Engineer: The target is the ATP-dependent Clp protease adapter protein ClpS: MPPPDRATVATPWRPLRRGAWRAATQTDTAPETDTQTTTRLAPPWNVVVHDDPVTTMVYVVRVFMEIFDYGRPKAHELMMEVHTTGRAVVWTGDREQAELFVHKLHGKHLLAHLEQSDADS

The starting design is a 64-residue minibinder: SEAERIIKALIEEAKNKGAVSEEEMIAIWKLMKKFGLLDEFREEFDRLFDILEKQEERKEAANQ

Predicted complex (target, then binder):
């Protein structure tokens, strides 16, 4: 049995183990049987790209425009955030879509992973 | 402001040289962000990025 962390992020073809039974619930309700399970079980996911000394600024911008269909100004901002702070949240939304984006970014040789958003970014 | 003058001078220096490094791009961006001037200098920063892009295309052609 592989470690649980491998099943969480490693491949999009088998993303869910323990979250499948409660991951899709999305409401703004507060009261429920436990204190705060419904909204937190379906928070948005962040796609995060890390700085990479091998890739150029120009390449990163082109990848962001291609994968996310961003305009040049948005791609510039995200690329600069990666290079200046070391990492950037480049997309936020559904887990399944976020996993697909991470896979595409890996195919473009960028350092990327998922991060679960706490509330809103 | 003083930050605006410094940022503009750095951008003008790079444009006059016709060249910019990635390190210079980072330094200028950090100043713009620190002083809340990203929107004010966005167009000029895009011009610097055009210079950088041309430099990278020339390097890639030379490495072929």
């Amino acid at each position: 049995m592989p470690p649980p962390d491998r099943a969480t992020v490693a491949t999009p073809w088998r993303p869910l183990r323990r979250g499948a039974w409660r991951a899709a619930t999305q409401t703004d309700t507060a009261p429920e049987t436990d204190t705060q399970t419904t909204t937190r079980l379906a928070p948005p996911w962040n796609v995060v790209v890390h700085d990479d000394p091998v890739t150029t600024m120009v390449y990163v911008v082109r990848v962001f425009m291609e994968i996310f269909d961003y305009g040049r100004p948005k791609a510039h901002e995200l690329m600069m955030e990666v290079h200046t702070t070391g990492r950037a949240v480049v997309w936020t939304g559904d887990r399944e879509q976020a996993e697909l984006f991470v896979h595409k970014l890996h195919g473009k040789h960028l350092l990327a992973h998922l991060e679960q958003s706490d509330a809103d970014s | 402001s003083e930050a605006e003058r410094i940022i503009k001078a750095l951008i003008e220096e790079a444009k006059n040289k016709g060249a910019v490094s990635e390190e210079e791009m980072i330094a200028i961006w950090k100043l713009m962000k620190k002083f809340g001037l990203l929107d004010e200098f966005r167009e000029e920063f895009d011009r610097l990025f055009d210079i950088l892009e041309k430099q990278e295309e020339r390097k890639e052609a030379a490495n072929q």

Where do they meet?

Analyst: The structures here are computed, so every effect on binding is a prediction, not a measurement. Binder helices 2 and 3 cover a mostly helical site. The target offers nonpolar M57, V58, V61, M79 and M80, alongside H76 and charged R62, R72 and E77. Binder F49 sits among the nonpolar residues, while binder W29 lies across target E77, M80 and T84.

Engineer: What happens with K30->M in helix 2 and D50->S in helix 3?

Analyst: The design ranks about the same. Methionine rests against target T84 as lysine does, and serine, like aspartate, only grazes target R72. Neither charge seems essential, and the starting design remains the current lead.

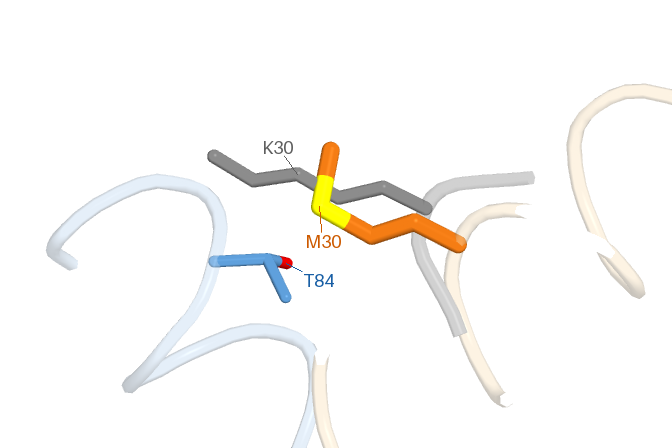
K30->M beside target T84, with the old side chain gray, the new one orange and target residues blue. Each close-up shows one of several predicted models, with close polar atoms joined by dashes; the text goes by what most predictions agree on, which may be fewer bonds.

Engineer: And E56->N, in helix 3?

Analyst: That is a predicted loss, so E56 stays. Glutamate lies against target V58, whereas the shorter asparagine only brushes target T56 and V58. Reduced reach may explain it.

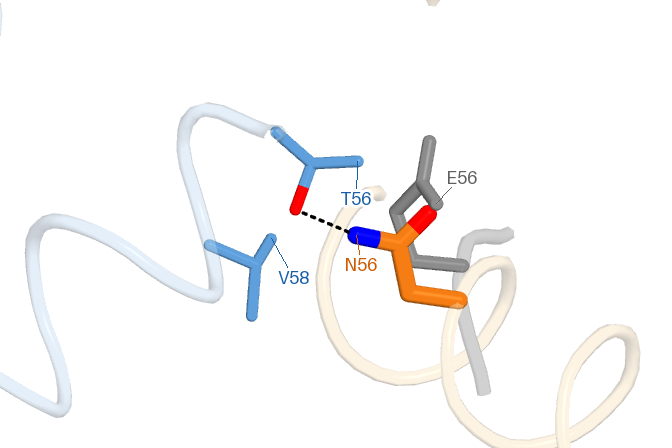
E56->N with target T56 and V58.

Engineer: What about D39->G, earlier in that helix?

Analyst: It ranks higher and becomes the current lead. Neither residue keeps a lasting contact with the target, and binder E57 loses its salt bridge to target R62, so the contacts don't explain the gain.

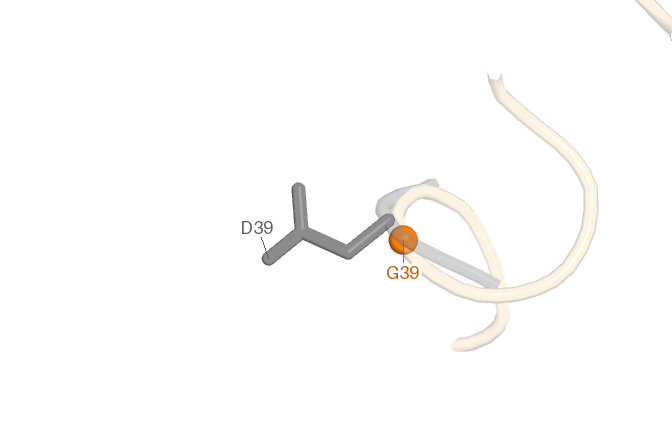
D39->G, with no target residue near enough to draw.

Engineer: How does D46->L in helix 3 fare?

Analyst: It is predicted to stabilize the complex and is carried forward. Aspartate touches target H76 and hydrogen-bonds to it. Leucine gives up that bond but lies against both target P73 and H76, suggesting that covering these rings with a nonpolar side chain is worth more. Binder W29 also picks up contact with target T84, and binder F49 with target R72.

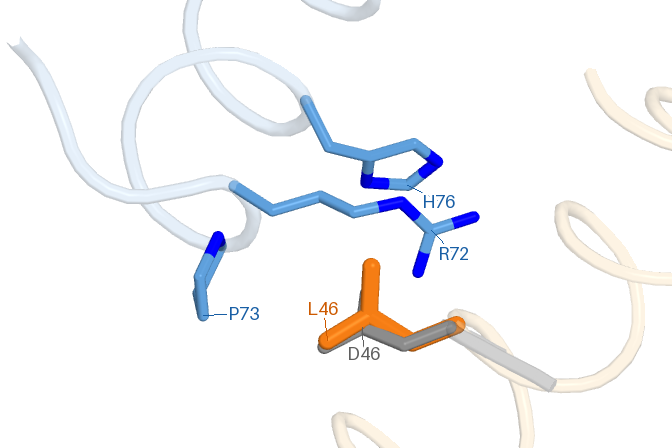
D46->L with target R72, P73 and H76.

Engineer: What does F49->Y do, one turn along?

Analyst: The ranking hardly moves, and the current lead keeps F49. Tyrosine preserves the contacts with target V58, V61, R72, H76 and M79, though not M57. The site appears to accept either aromatic ring, with no clear benefit from the hydroxyl.

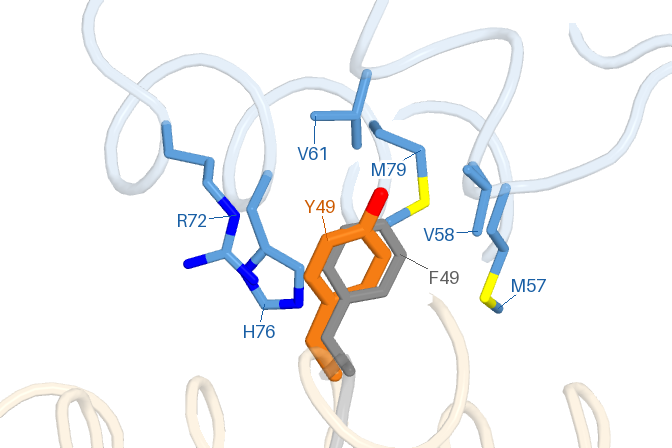
F49->Y with target M57, V58, V61, R72, H76 and M79.

Engineer: Suppose L46->Q and F49->D come together.

Analyst: The predicted loss is large, and both are dropped. Binder L46 and F49 cover a stretch including target M57, V58, P73 and H76, but the new design cannot be placed reliably, so its contacts are unknown. Putting polar and charged groups on a largely nonpolar surface is probably costly, though this pair cannot apportion the blame.

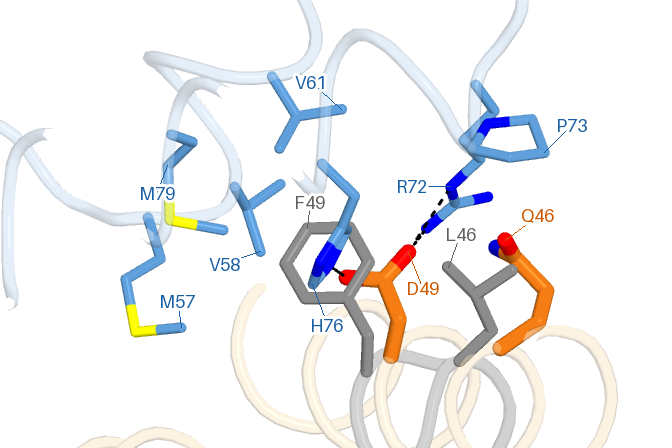
F49->D and L46->Q with target M57, V58, V61, R72, P73, H76 and M79.

Engineer: How about A3->P in helix 1 with R42->M in helix 3?

Analyst: Together they give a predicted gain and join the current lead. Position 3 has no stable target contact either way. Position 42 trades a salt bridge with target E77 for nonpolar contact with target P73, and several nearby contacts rearrange. Methionine may extend the patch begun by binder L46, but neither swap can be credited alone.

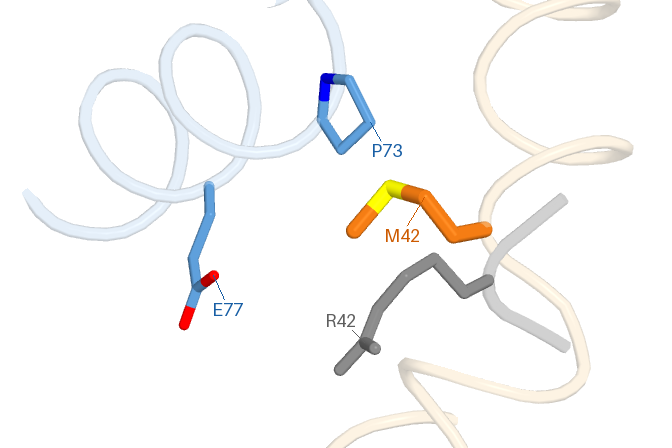
R42->M with target P73 and E77.

Engineer: And L46->Q by itself?

Analyst: It ranks far lower, so leucine stays. Glutamine retains a backbone hydrogen bond to target R72 and contact with target H76, but loses leucine's packing against target R72 and P73. A polar amide seems a poor cover for that surface, even with binder F49 intact.

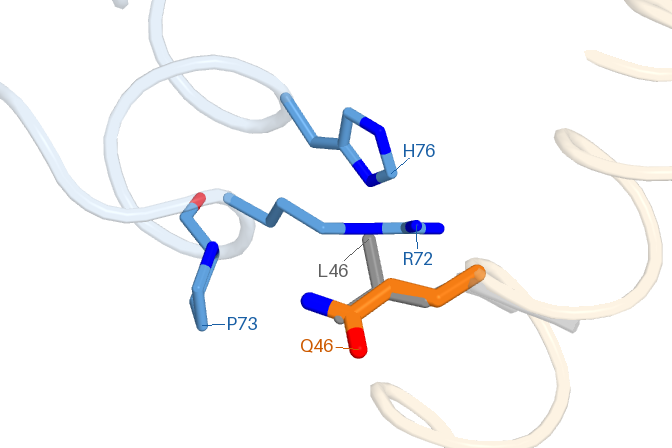
L46->Q with target R72, P73 and H76.

Engineer: What about L46->R?

Analyst: This swap is predicted to destabilize the complex greatly and is set aside. Arginine touches target P73 but loses leucine's contacts with target R72 and H76. Binder M42 also leaves target P73, and the neighboring salt bridges change partners. Repulsion from target R72 may contribute, but a preference for nonpolar packing would explain why aspartate, glutamine and arginine all trail leucine.

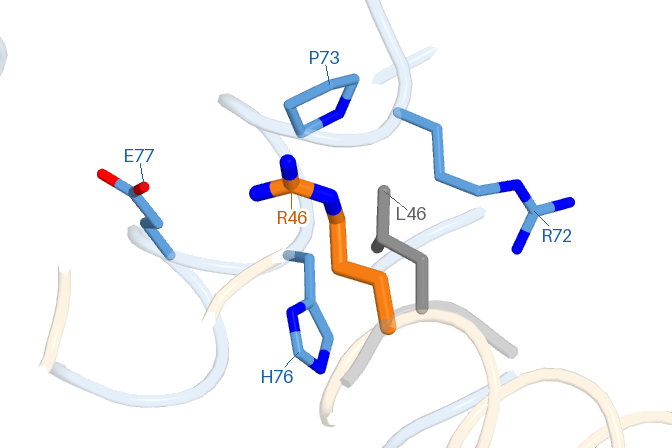
L46->R with target R72, P73, H76 and E77.

Engineer: What comes of I26->A in helix 2 plus L38->V in helix 3?

Analyst: The design ranks higher and takes over as the current lead. Isoleucine presses against target M57 and T84, while alanine only skims those residues and target M80 and H83. Valine loses leucine's faint contact with target E77. Smaller side chains might let the helices settle more comfortably, but the contacts offer no clear explanation, and either swap could be responsible.

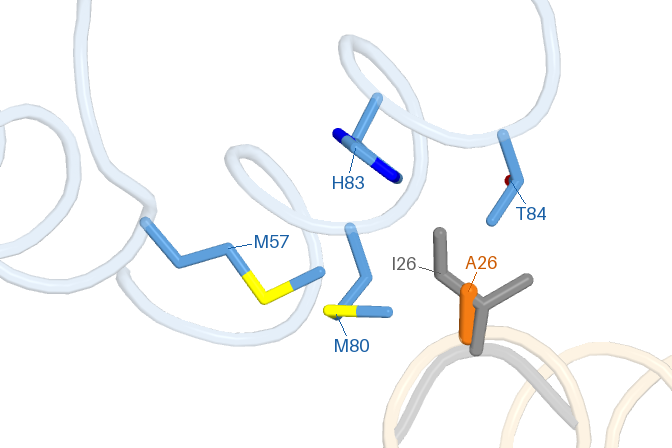
I26->A with target M57, M80, H83 and T84.

Engineer: Take E22->R in helix 2 with L52->D in helix 3.

Analyst: That brings a large predicted loss, and neither is kept. Arginine still touches target M57 but lacks glutamate's hydrogen bond to its backbone. Aspartate abandons leucine's contacts with target M57 and V58, nonpolar residues that a short, charged side chain is unlikely to suit. Either change, or both, could account for the result.

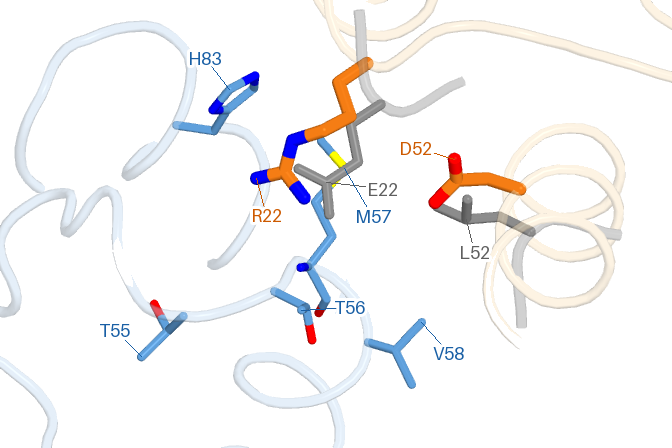
E22->R and L52->D with target T55, T56, M57, V58 and H83.

Engineer: How does K30->N compare?

Analyst: It is about level with the current lead, which keeps lysine. Asparagine meets target T84 just as lysine and methionine do, so this contact appears to tolerate varied chemistry.

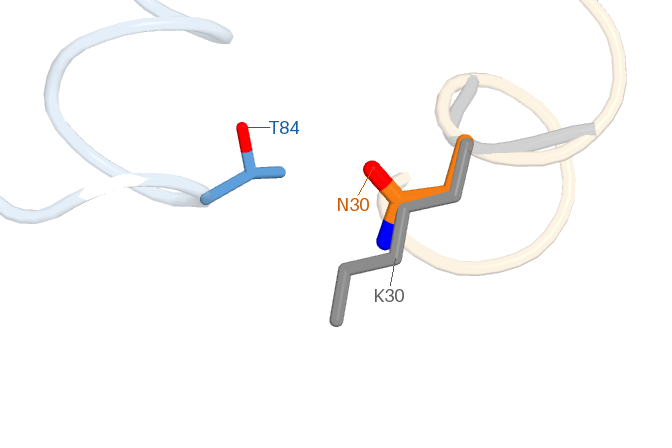
K30->N with target T84, the old binder superimposed on the new pose.

Engineer: And E22->D?

Analyst: The prediction is essentially unchanged, and E22 stays. The shorter acid still touches target M57 but loses the backbone hydrogen bond. That bond therefore looks dispensable, at least while the side chain remains acidic.

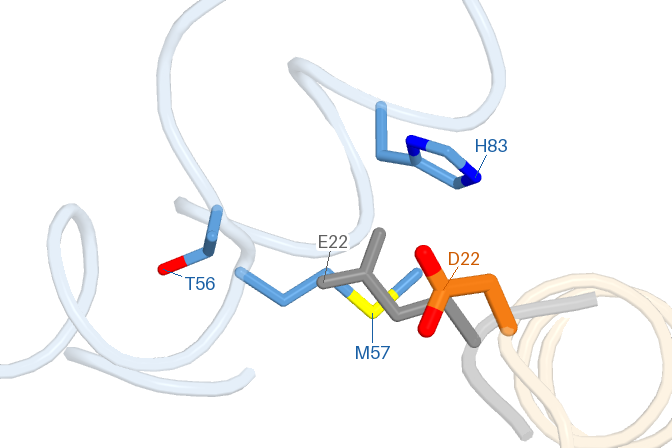
E22->D with target T56, M57 and H83.

Engineer: What does K33->Y do in helix 2?

Analyst: There is no clear predicted gain or loss, so it isn't adopted. Lysine forms a salt bridge with target E81, while tyrosine finds no lasting partner. The bridge seems to add little, perhaps because water competes for both charges.

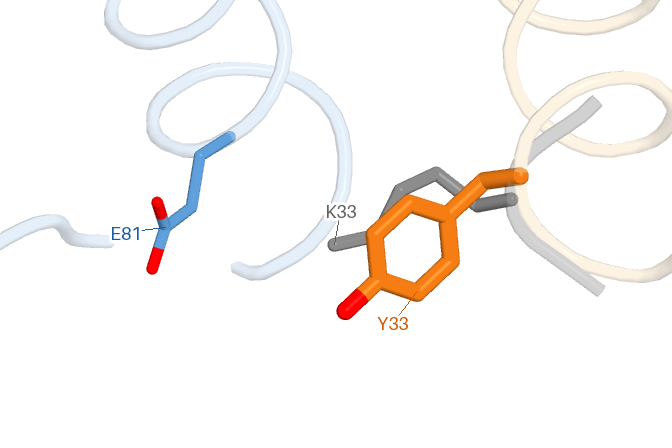
K33->Y with target E81.

Engineer: What about W29->R, one turn back?

Analyst: The design ranks far lower, and tryptophan is retained. Its indole lies against target E77 and M80 and hydrogen-bonds to target E81. Arginine instead meets target H83 and T84, and the binder shifts, with its K30, M42 and L46 losing contact with target T84, P73 and R72, respectively. The broad ring probably helps hold the binder in position.

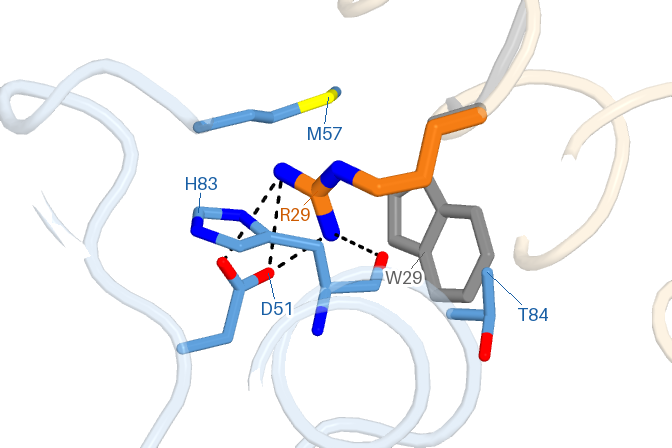
W29->R with target D51, M57, H83 and T84, the old binder superimposed on the new pose.

Engineer: How does K33->V fare?

Analyst: It ranks about even, leaving the current lead unchanged. Valine, like tyrosine, gives up the bridge to target E81 without forming a steady contact of its own, which again suggests the bridge is optional.

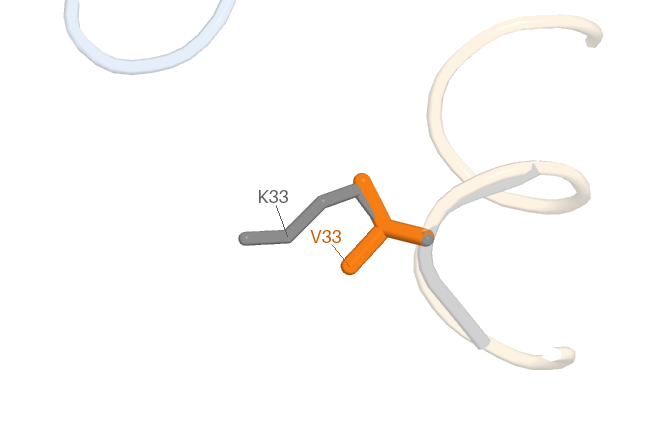
K33->V, with the old binder superimposed on the new pose and no target residue near enough to draw.

Engineer: And K33->V combined with E56->H?

Analyst: The predicted effect is roughly neutral, and neither is carried forward. The bridge to target E81 disappears again, while histidine keeps glutamate's contact with target V58 and adds target T56. Given the loss with asparagine, reaching target V58 seems to matter more at binder position 56 than negative charge.

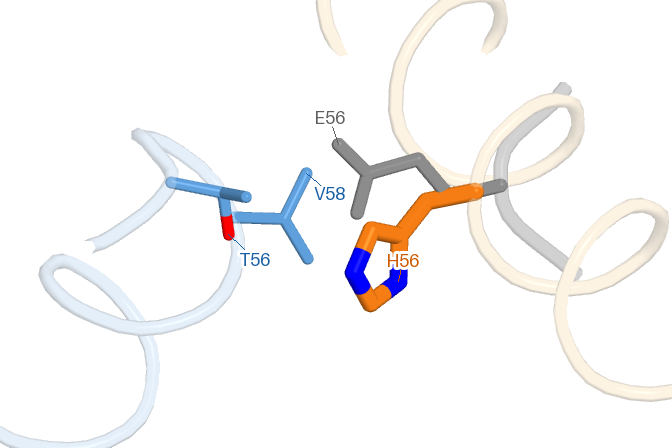
E56->H with target T56 and V58.

Engineer: Which design is best overall?

Analyst: The one carrying A3->P, I26->A, L38->V, D39->G, R42->M and D46->L. It ranks far higher than the start, and its interface is predicted with confidence. Its sequence is: SEPERIIKALIEEAKNKGAVSEEEMAAIWKLMKKFGLVGEFMEEFLRLFDILEKQEERKEAANQ

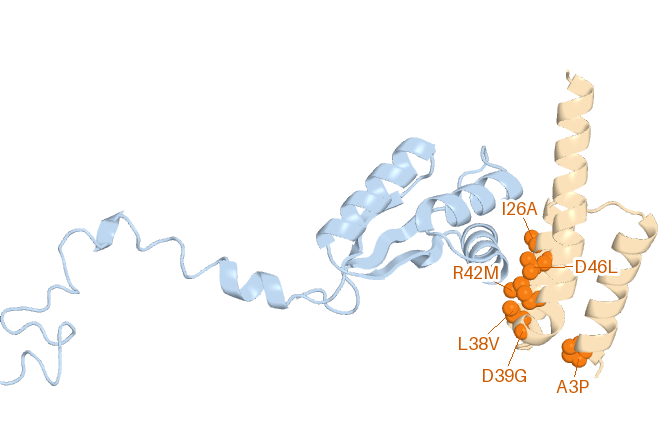
The whole final complex, with the target pale blue, the binder pale orange and side chains that differ from the start as orange spheres.

Engineer: So what does this target want from a binder?

Analyst: The predictions favor a nonpolar core spread across helices 2 and 3. That means tryptophan at binder position 29 against target E77 and M80, leucine at 46 against target R72, P73 and H76, and phenylalanine or tyrosine at 49 against target V58, V61, H76 and M79. Binder position 56 does best with a side chain that reaches target V58.

Binder L52, M42 and a small residue at 26 also belong to the favored design, though their evidence comes only from paired swaps. Binder G39 helps for reasons the contacts don't reveal. Binder D50 pairs with target R72, and binder E53 and E57 with target R62, but no design isolates the value of those bridges. Binder positions 30 and 33 tolerate the alternatives tried, and 22 accepts either acid.

The predictions argue against polar or charged residues at binder position 46, arginine at 29 and asparagine at 56. On the weaker evidence of paired swaps, they also discourage aspartate at 49 or 52 and arginine at 22.